# Shaping a nanobody against a MarR family regulator

The starting design is a 114-residue nanobody that rests all three of its CDR loops against a largely helical surface. Its target is a MarR family transcriptional regulator from Ignatzschineriaceae. All structures are computed, and all effects on binding are estimates that have not been tested experimentally.

Target sequence: MLLIGRLINCTILISDELEKLYATHHINRGEFDVLATLRRGGKPYELTPTELFSTLMITSGTMTNRLQQLKKKGLITRIANPQDARSLKVVLSPKGLAVIDQLIYQHVALEKTLYQLIPQETQRALEANLGDWLQGLRERNI

Starting nanobody: QVQLVESGGGLVQAGGSLRLSCAASGSDLSLYYSGWYRQAPGKQRELVAAINWYENIKYADSVKGRFTLSRDNAKNTVYLQMNSLKPEDTAVYYCNVIDGKSYWGQGTQVTVSS

Predicted complex (target, then binder):
Amino acid sequence: MLLIGRLINCTILISDELEKLYATHHINRGEFDVLATLRRGGKPYELTPTELFSTLMITSGTMTNRLQQLKKKGLITRIANPQDARSLKVVLSPKGLAVIDQLIYQHVALEKTLYQLIPQETQRALEANLGDWLQGLRERNI
Amino acid sequence: QVQLVESGGGLVQAGGSLRLSCAASGSDLSLYYSGWYRQAPGKQRELVAAINWYENIKYADSVKGRFTLSRDNAKNTVYLQMNSLKPEDTAVYYCNVIDGKSYWGQGTQVTVSS
Repeated sequence: MLLIGRLINCTILISDELEKLYATHHINRGEFDVLATLRRGGKPYELTPTELFSTLMITSGTMTNRLQQLKKKGLITRIANPQDARSLKVVLSPKGLAVIDQLIYQHVALEKTLYQLIPQETQRALEANLGDWLQGLRERNI
Repeated sequence: QVQLVESGGGLVQAGGSLRLSCAASGSDLSLYYSGWYRQAPGKQRELVAAINWYENIKYADSVKGRFTLSRDNAKNTVYLQMNSLKPEDTAVYYCNVIDGKSYWGQGTQVTVSS
């Protein structure tokens, strides 16, 4: 059947478009995910590294690398954690906030162009059917 | 202000089942990370199961295949179905939500007798 192949190819094509967008701001998907996570939490746009890698469901080693790169790019800073002197909170810098706000706007616009490739009725049906499939996969612990 | 109300703990014999519930207010669980941690006496708090806004679910290796996490977005509630319970599962279970910071429930005791 072509179903699995089509799902994989849609994922690849969509991911390629998103990576092109992230690259215009000199970041990758993993770095975007960190910035977006901090932004979504609202002011003051801060989380501990543990909260970040838990939320993103990645290893602490992967998170450490992403944070090092984002700090080097001036998009985040570290501040004291009053609840744990051994750890520092990660916070969006003013530059980081400006970058992620622009990227979120562009991300929404790109998604809209991708959705418009198929009729709205088809979009709703696909969302529902993918939801059912995801539930089935979870029930098998996949 | 985020509030978490846990329920469903109790005493159960080995091999039995329990279902934990965590009802949230002040946070939309469909948009954030939520899940369950546990802490046995003398041990560190450890992850049991969690779900994020992408709908990715992660389980601790020790519970995989026995525990099932689910989320009901309409009720803003996250559930932990615990099957094939073992004495090693005895702990206080805590609901956690990360919405701008970590929020924790007060904990619910699960005791599995042999």

Residues are numbered sequentially along each chain, without an antibody numbering scheme. In CDR1, Tyr32 meets the target's Arg40, and Tyr33 lies against its Ser54, Thr55 and Met57. CDR2 spans the target's Thr55, Leu56 and Met57 and reaches its Arg138. In CDR3, Ile98 and Ser102 share the target's Glu51. Each trial alters the template, meaning the best design up to that point.

## Trial 1: Glu55Tyr and Ile98Ser

The nanobody's Glu55 makes a backbone hydrogen bond to target Arg138, and its Ile98 packs against target Glu51. Replacing them with tyrosine and serine is expected to reduce affinity sharply. The variant has no reliable bound structure. Losing a charge or losing nonpolar bulk could each be responsible, and the starting design remains the template.

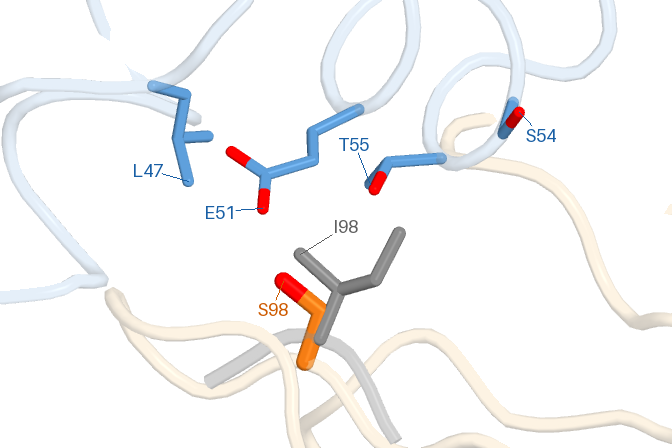
Ile98Ser superimposed on the template's pose near target Leu47, Glu51, Ser54 and Thr55, with the old side chain gray, the new one orange and target residues blue. Here and below, any dashes link polar atoms that lie close in one sampled model; some don't hold up in repeat predictions, and the text doesn't count them.

## Trial 2: Tyr32Thr

The nanobody's Tyr32, here shortened to threonine, lies against target Arg40 and hydrogen-bonds to its backbone. Predicted binding is greatly reduced, and the mutation is dropped.

Thr32 makes no persistent contact, probably because it lacks the reach of tyrosine. Elsewhere, the nanobody's Tyr54 gains packing against target Asp33, but its Lys58 leaves target Met57 and its Ser102 loses both hydrogen bonds to target Glu51.

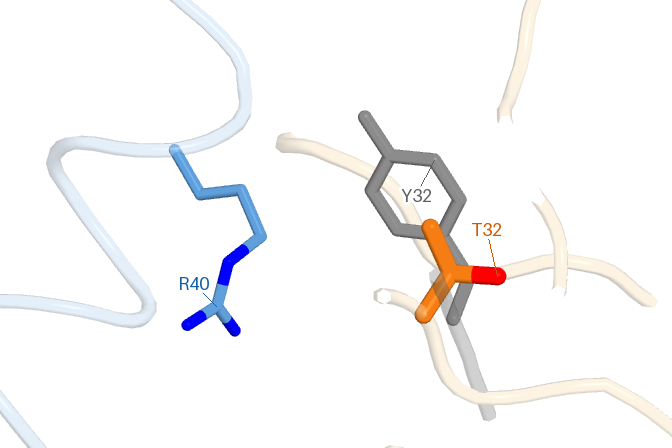
Tyr32Thr beside target Arg40.

## Trial 3: Asn52Gly and Trp53Asp

In CDR2, Asn52 hydrogen-bonds to the backbone of target Thr55 and touches target Met57, while Trp53 covers target Thr55 and Leu56. Changing both is expected to reduce affinity severely, so the template stands.

The model cannot place this variant with confidence. Glycine has no side chain to make the hydrogen bond, and aspartate substitutes a charge for a broad ring. Either could destabilize the interface.

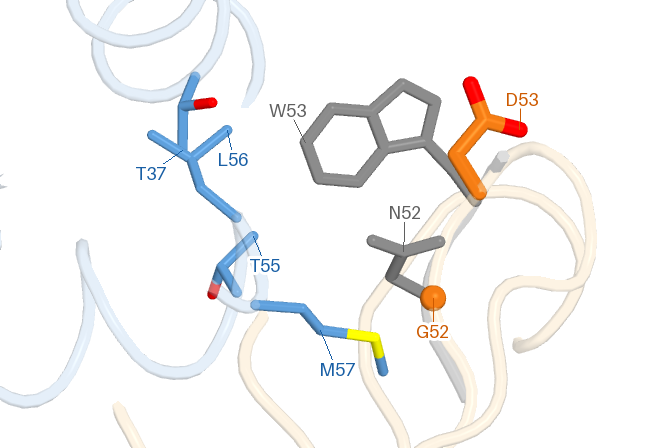
Asn52Gly and Trp53Asp superimposed on the template's pose, with target Thr37, Thr55, Leu56 and Met57.

## Trial 4: Ile98Val

Valine removes a single carbon from the nanobody's Ile98, which packs against target Glu51. Predicted binding falls steeply, and isoleucine is retained.

No dependable pose emerges. Since both side chains are nonpolar and branched, the likely issue is fit: isoleucine may be just long enough to rest on the hydrocarbon portion of the glutamate.

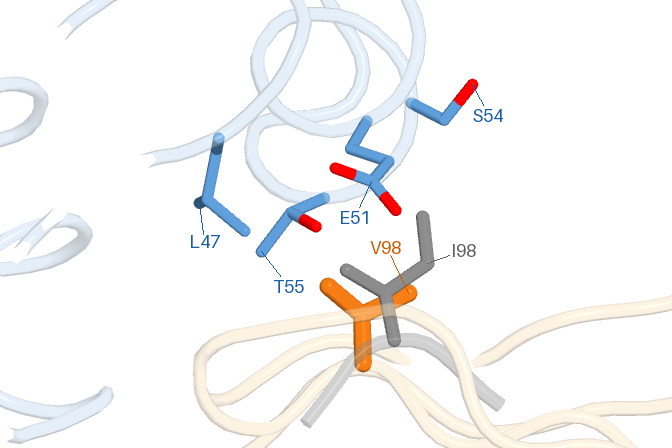
Ile98Val with target Leu47, Glu51, Ser54 and Thr55.

## Trial 5: Glu55Asp

This mutation shortens the nanobody's Glu55, which has a backbone hydrogen bond to target Arg138, while preserving its charge. Predicted binding is much reduced, and the template is unchanged.

Asp55 keeps the hydrogen bond, so the contacts do not explain the loss.

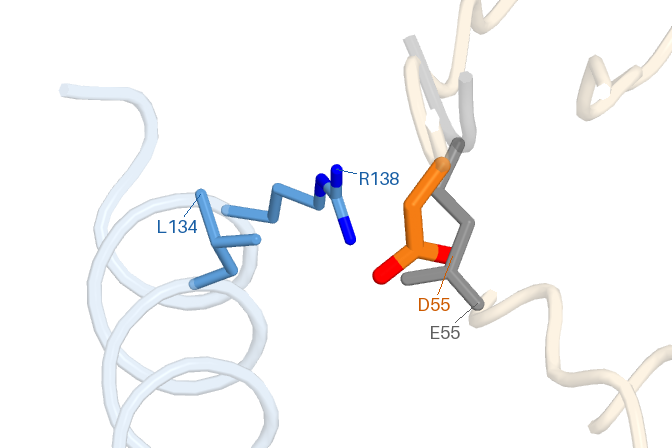
Glu55Asp near target Leu134 and Arg138.

## Trial 6: Tyr33Pro and Asn56Ile

The nanobody's Tyr33 packs against target Ser54, Thr55 and Met57, whereas its Asn56 only grazes target Met57 and Arg138. Proline and isoleucine at these positions are expected to reduce affinity greatly, and neither is kept.

The bound arrangement becomes uncertain. Proline removes a wide contact surface and constrains the backbone, which makes it the likelier cause, although the pair does not isolate it.

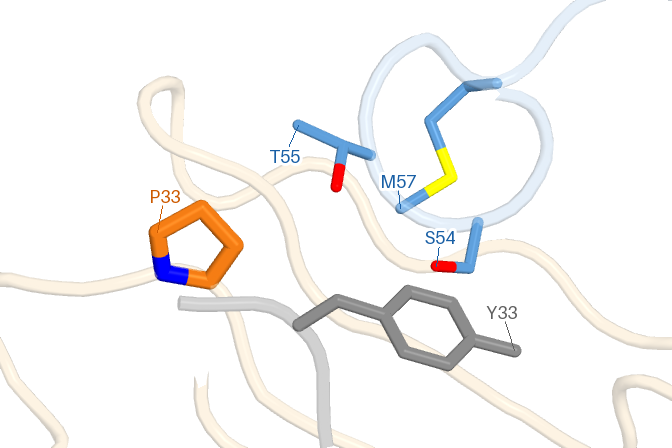
Tyr33Pro opposite target Ser54, Thr55 and Met57.

## Trial 7: Trp53Phe

The nanobody's Trp53, which rests on target Thr55 and Leu56, is exchanged for a smaller aromatic residue. The change is expected to enhance affinity, and this variant becomes the template.

Phe53 packs against target Arg40 instead. A flat ring suits both the hydrocarbon stem and the planar charged tip of arginine, and the single ring may settle there more easily than tryptophan's double ring.

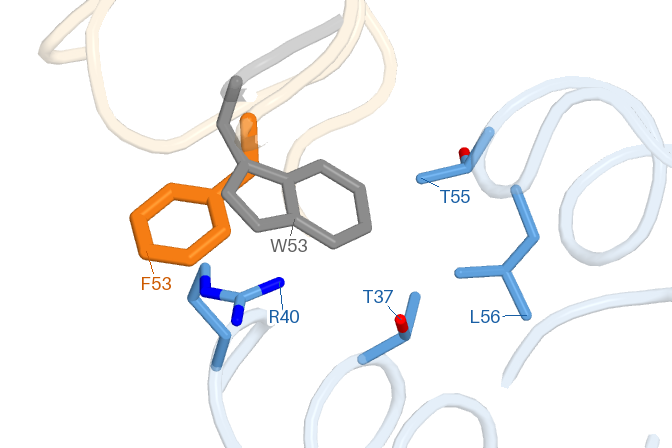
Trp53Phe among target Thr37, Arg40, Thr55 and Leu56.

## Trial 8: Tyr33Glu and Asn56Gly

Glutamate replaces the nanobody's Tyr33 over target Ser54, Thr55 and Met57, and glycine replaces its Asn56, which brushes target Met57. Predicted binding is far weaker, so the Trp53Phe template stays.

The variant finds no convincing pose. A carboxylate is probably a poor substitute for a ring on this uncharged patch, though added flexibility from glycine may also contribute.

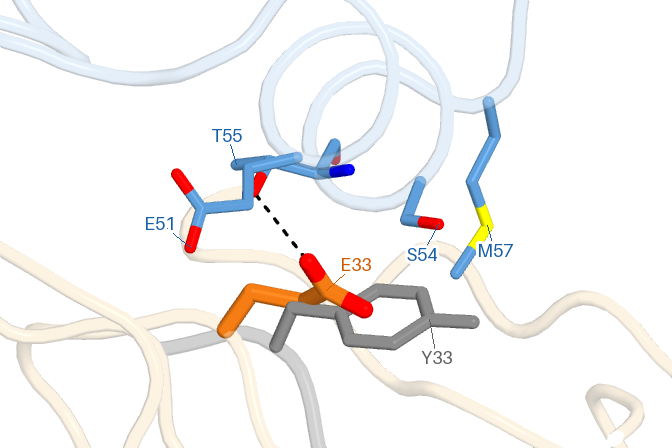
Tyr33Glu with target Glu51, Ser54, Thr55 and Met57.

## Trial 9: Tyr33Asn

Here the nanobody's Tyr33 is changed alone, putting a small, neutral amide against target Ser54, Thr55 and Met57. The mutation is expected to reduce affinity drastically and is discarded.

Again the nanobody cannot be positioned reliably. Losing this tyrosine is thus sufficient to disrupt the modeled complex, presumably because its ring covers more surface than asparagine can.

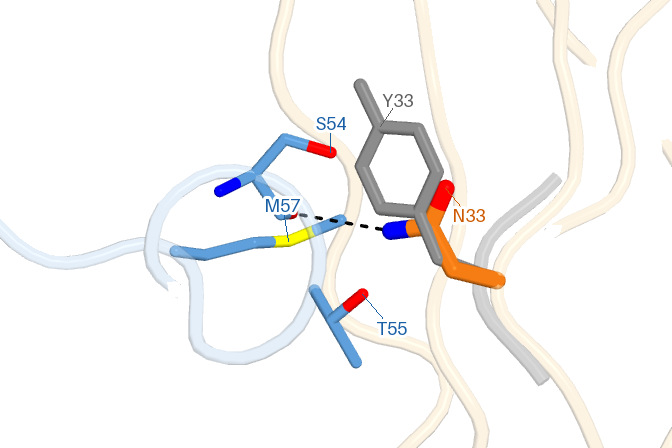
Tyr33Asn facing target Ser54, Thr55 and Met57.

## Trial 10: Asn56Leu and Asp99Ala

Two peripheral polar residues of the nanobody become nonpolar: Asn56, in light contact with target Met57, and Asp99, in light contact with target Gly41. Predicted binding is improved, and both mutations join Trp53Phe in the template.

Leu56 still only skims target Met57, and Ala99 has no lasting contact. The nanobody's Phe53, however, now packs against target Thr55 and Leu56 as well as Arg40. The benefit may therefore be indirect, through better seating of the loops, and cannot be assigned to either mutation alone.

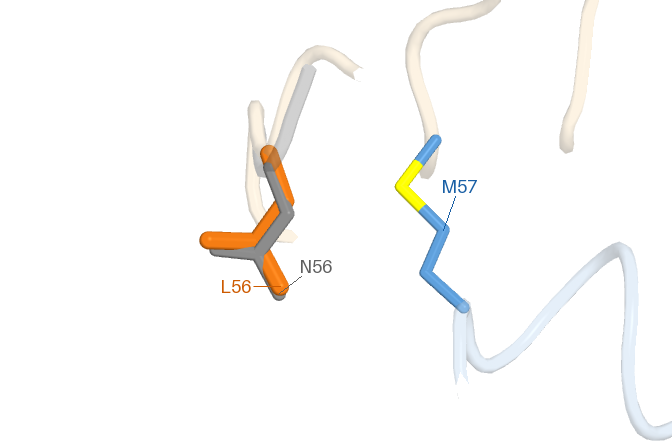
Asn56Leu next to target Met57.

## Trial 11: Leu31Ser and Ile98Asn

Polar residues replace the nanobody's Leu31, at the edge of target Arg40, and its Ile98, against target Glu51. Predicted binding is strongly reduced, and the template is retained.

Ser31 remains marginal, while Asn98 trades the packing for a hydrogen bond to target Thr55. Three other contacts disappear: Tyr32's hydrogen bond to target Arg40, Phe53's packing on target Thr55, and Ser102's backbone hydrogen bond to target Glu51. Together with trial 4, this suggests that isoleucine's shape helps align the whole interface.

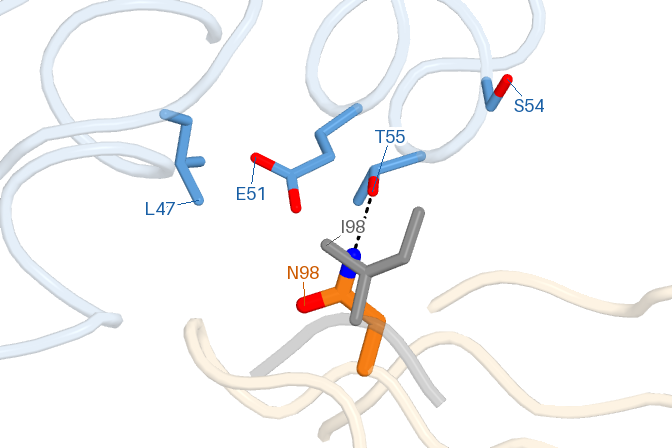
Ile98Asn near target Leu47, Glu51, Ser54 and Thr55.

## Trial 12: Leu31Asp and Asn52Val

Aspartate replaces the nanobody's Leu31, which grazes target Arg40. Valine replaces its Asn52, which bonds to the backbone of target Thr55 and packs against target Met57. The pair is expected to reduce affinity by a wide margin and is set aside.

No trustworthy pose results. Valine, like glycine earlier, cannot form a side-chain hydrogen bond. That is a plausible cause, but Asn52 is not tested alone in either case.

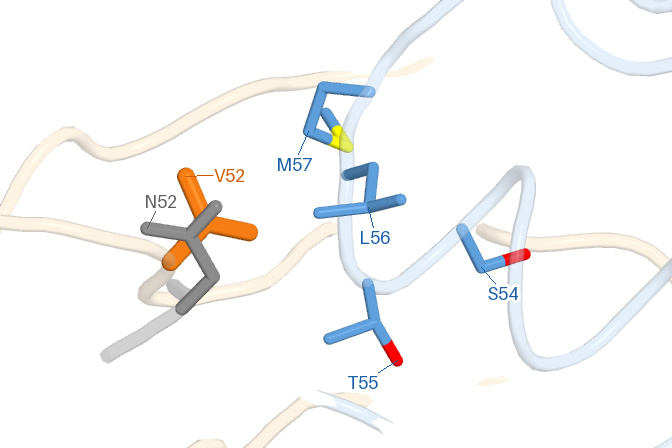
Asn52Val with target Ser54, Thr55, Leu56 and Met57.

## Trial 13: Leu31Asp and Phe53Asp

Aspartates replace the nanobody's Leu31, which lightly touches target Arg40, and its Phe53, which packs against target Arg40, Thr55 and Leu56. Predicted binding is reduced, leaving the template as it is.

Asp31 forms a backbone hydrogen bond with target Arg40, and Asp53 forms a salt bridge with it. The ring's packing is gone, however, and the nanobody's Tyr54 loses its hydrogen bond and packing with target Asp33. Charge pairing, which carries a cost in displaced water, apparently does not repay these losses.

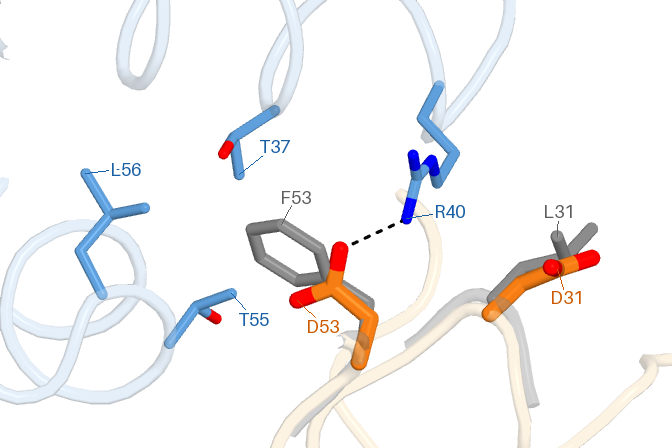
Leu31Asp and Phe53Asp with target Thr37, Arg40, Thr55 and Leu56.

## Trial 14: Tyr32Gln and Lys58Ile

Glutamine replaces the nanobody's Tyr32, which packs against target Arg40 and bonds to its backbone. Isoleucine replaces its Lys58, which leans on target Met57. These mutations are expected to reduce affinity and are not adopted.

Ile58 preserves the methionine contact, but Gln32, like Thr32, has no stable partner. The missing ring is the more likely explanation, although an effect of Ile58 cannot be excluded.

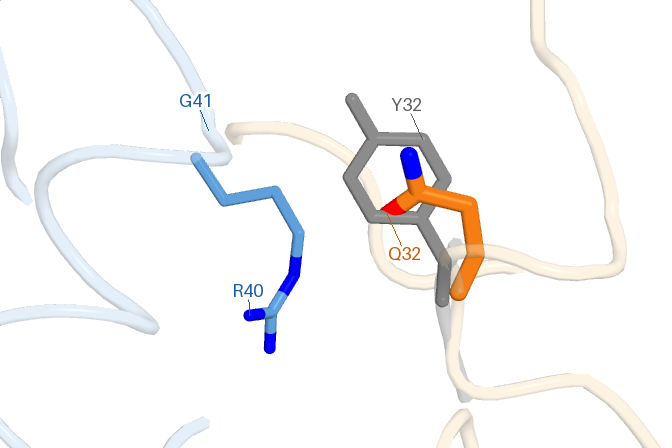
Tyr32Gln near target Arg40 and Gly41.

## Trial 15: Tyr33Gln and Lys58Ile

Lys58Ile, beside target Met57, is now paired with glutamine in place of the nanobody's Tyr33, which covers target Ser54, Thr55 and Met57. Predicted binding drops sharply, and the template stands.

As with every other variant at position 33, the pose is unresolved. Flexible glutamine probably cannot reproduce the ring's flat surface, and the separate effect of Lys58Ile remains unknown.

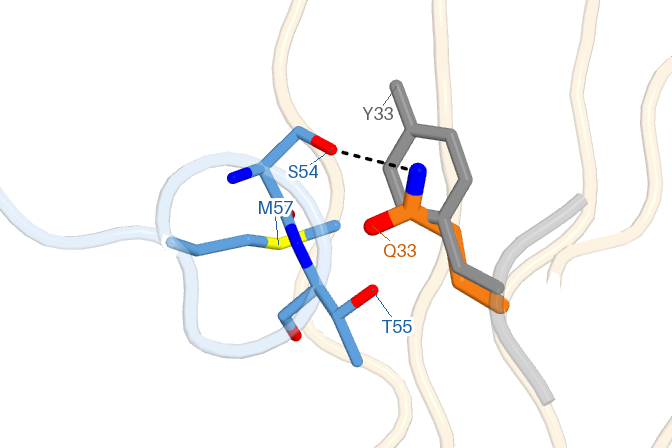
Tyr33Gln against target Ser54, Thr55 and Met57.

## The resulting design

The best design comes from trial 10 and carries Trp53Phe, Asn56Leu and Asp99Ala. Its interface is modeled with confidence, and its predicted binding is far better than that of the starting design.

Final nanobody: QVQLVESGGGLVQAGGSLRLSCAASGSDLSLYYSGWYRQAPGKQRELVAAINFYELIKYADSVKGRFTLSRDNAKNTVYLQMNSLKPEDTAVYYCNVIAGKSYWGQGTQVTVSS

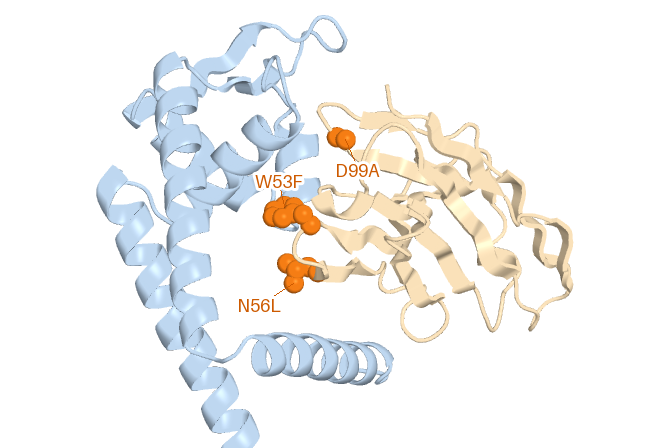
The final complex, with the target pale blue, the nanobody pale orange and the side chains that differ from the start as orange spheres.

## What this target asks of a binder

The predictions favor aromatic side chains at the center of the interface. The nanobody's Tyr32 engages target Arg40, its Tyr33 covers target Ser54, Thr55 and Met57, and its Phe53 spans target Arg40, Thr55 and Leu56. At position 53, phenylalanine is preferred to tryptophan.

Around these rings, the models favor keeping isoleucine at 98 against target Glu51, and glutamate at 55 with Ile57 beside target Arg138. Asn52 appears useful for its hydrogen bond to the backbone of target Thr55. In the final model, the nanobody's Tyr54 also bonds to target Arg29 and Asp33, its Ser102 bonds to target Glu51, and its Lys58 rests on target Met57. At the rim, nonpolar Leu56 and Ala99 are favored as a pair.

The predictions argue against replacing the central rings with smaller polar or charged residues, even where a salt bridge forms. They also disfavor shortening the nanobody's Ile98 or Glu55, where the loss of a single carbon greatly reduces computed binding.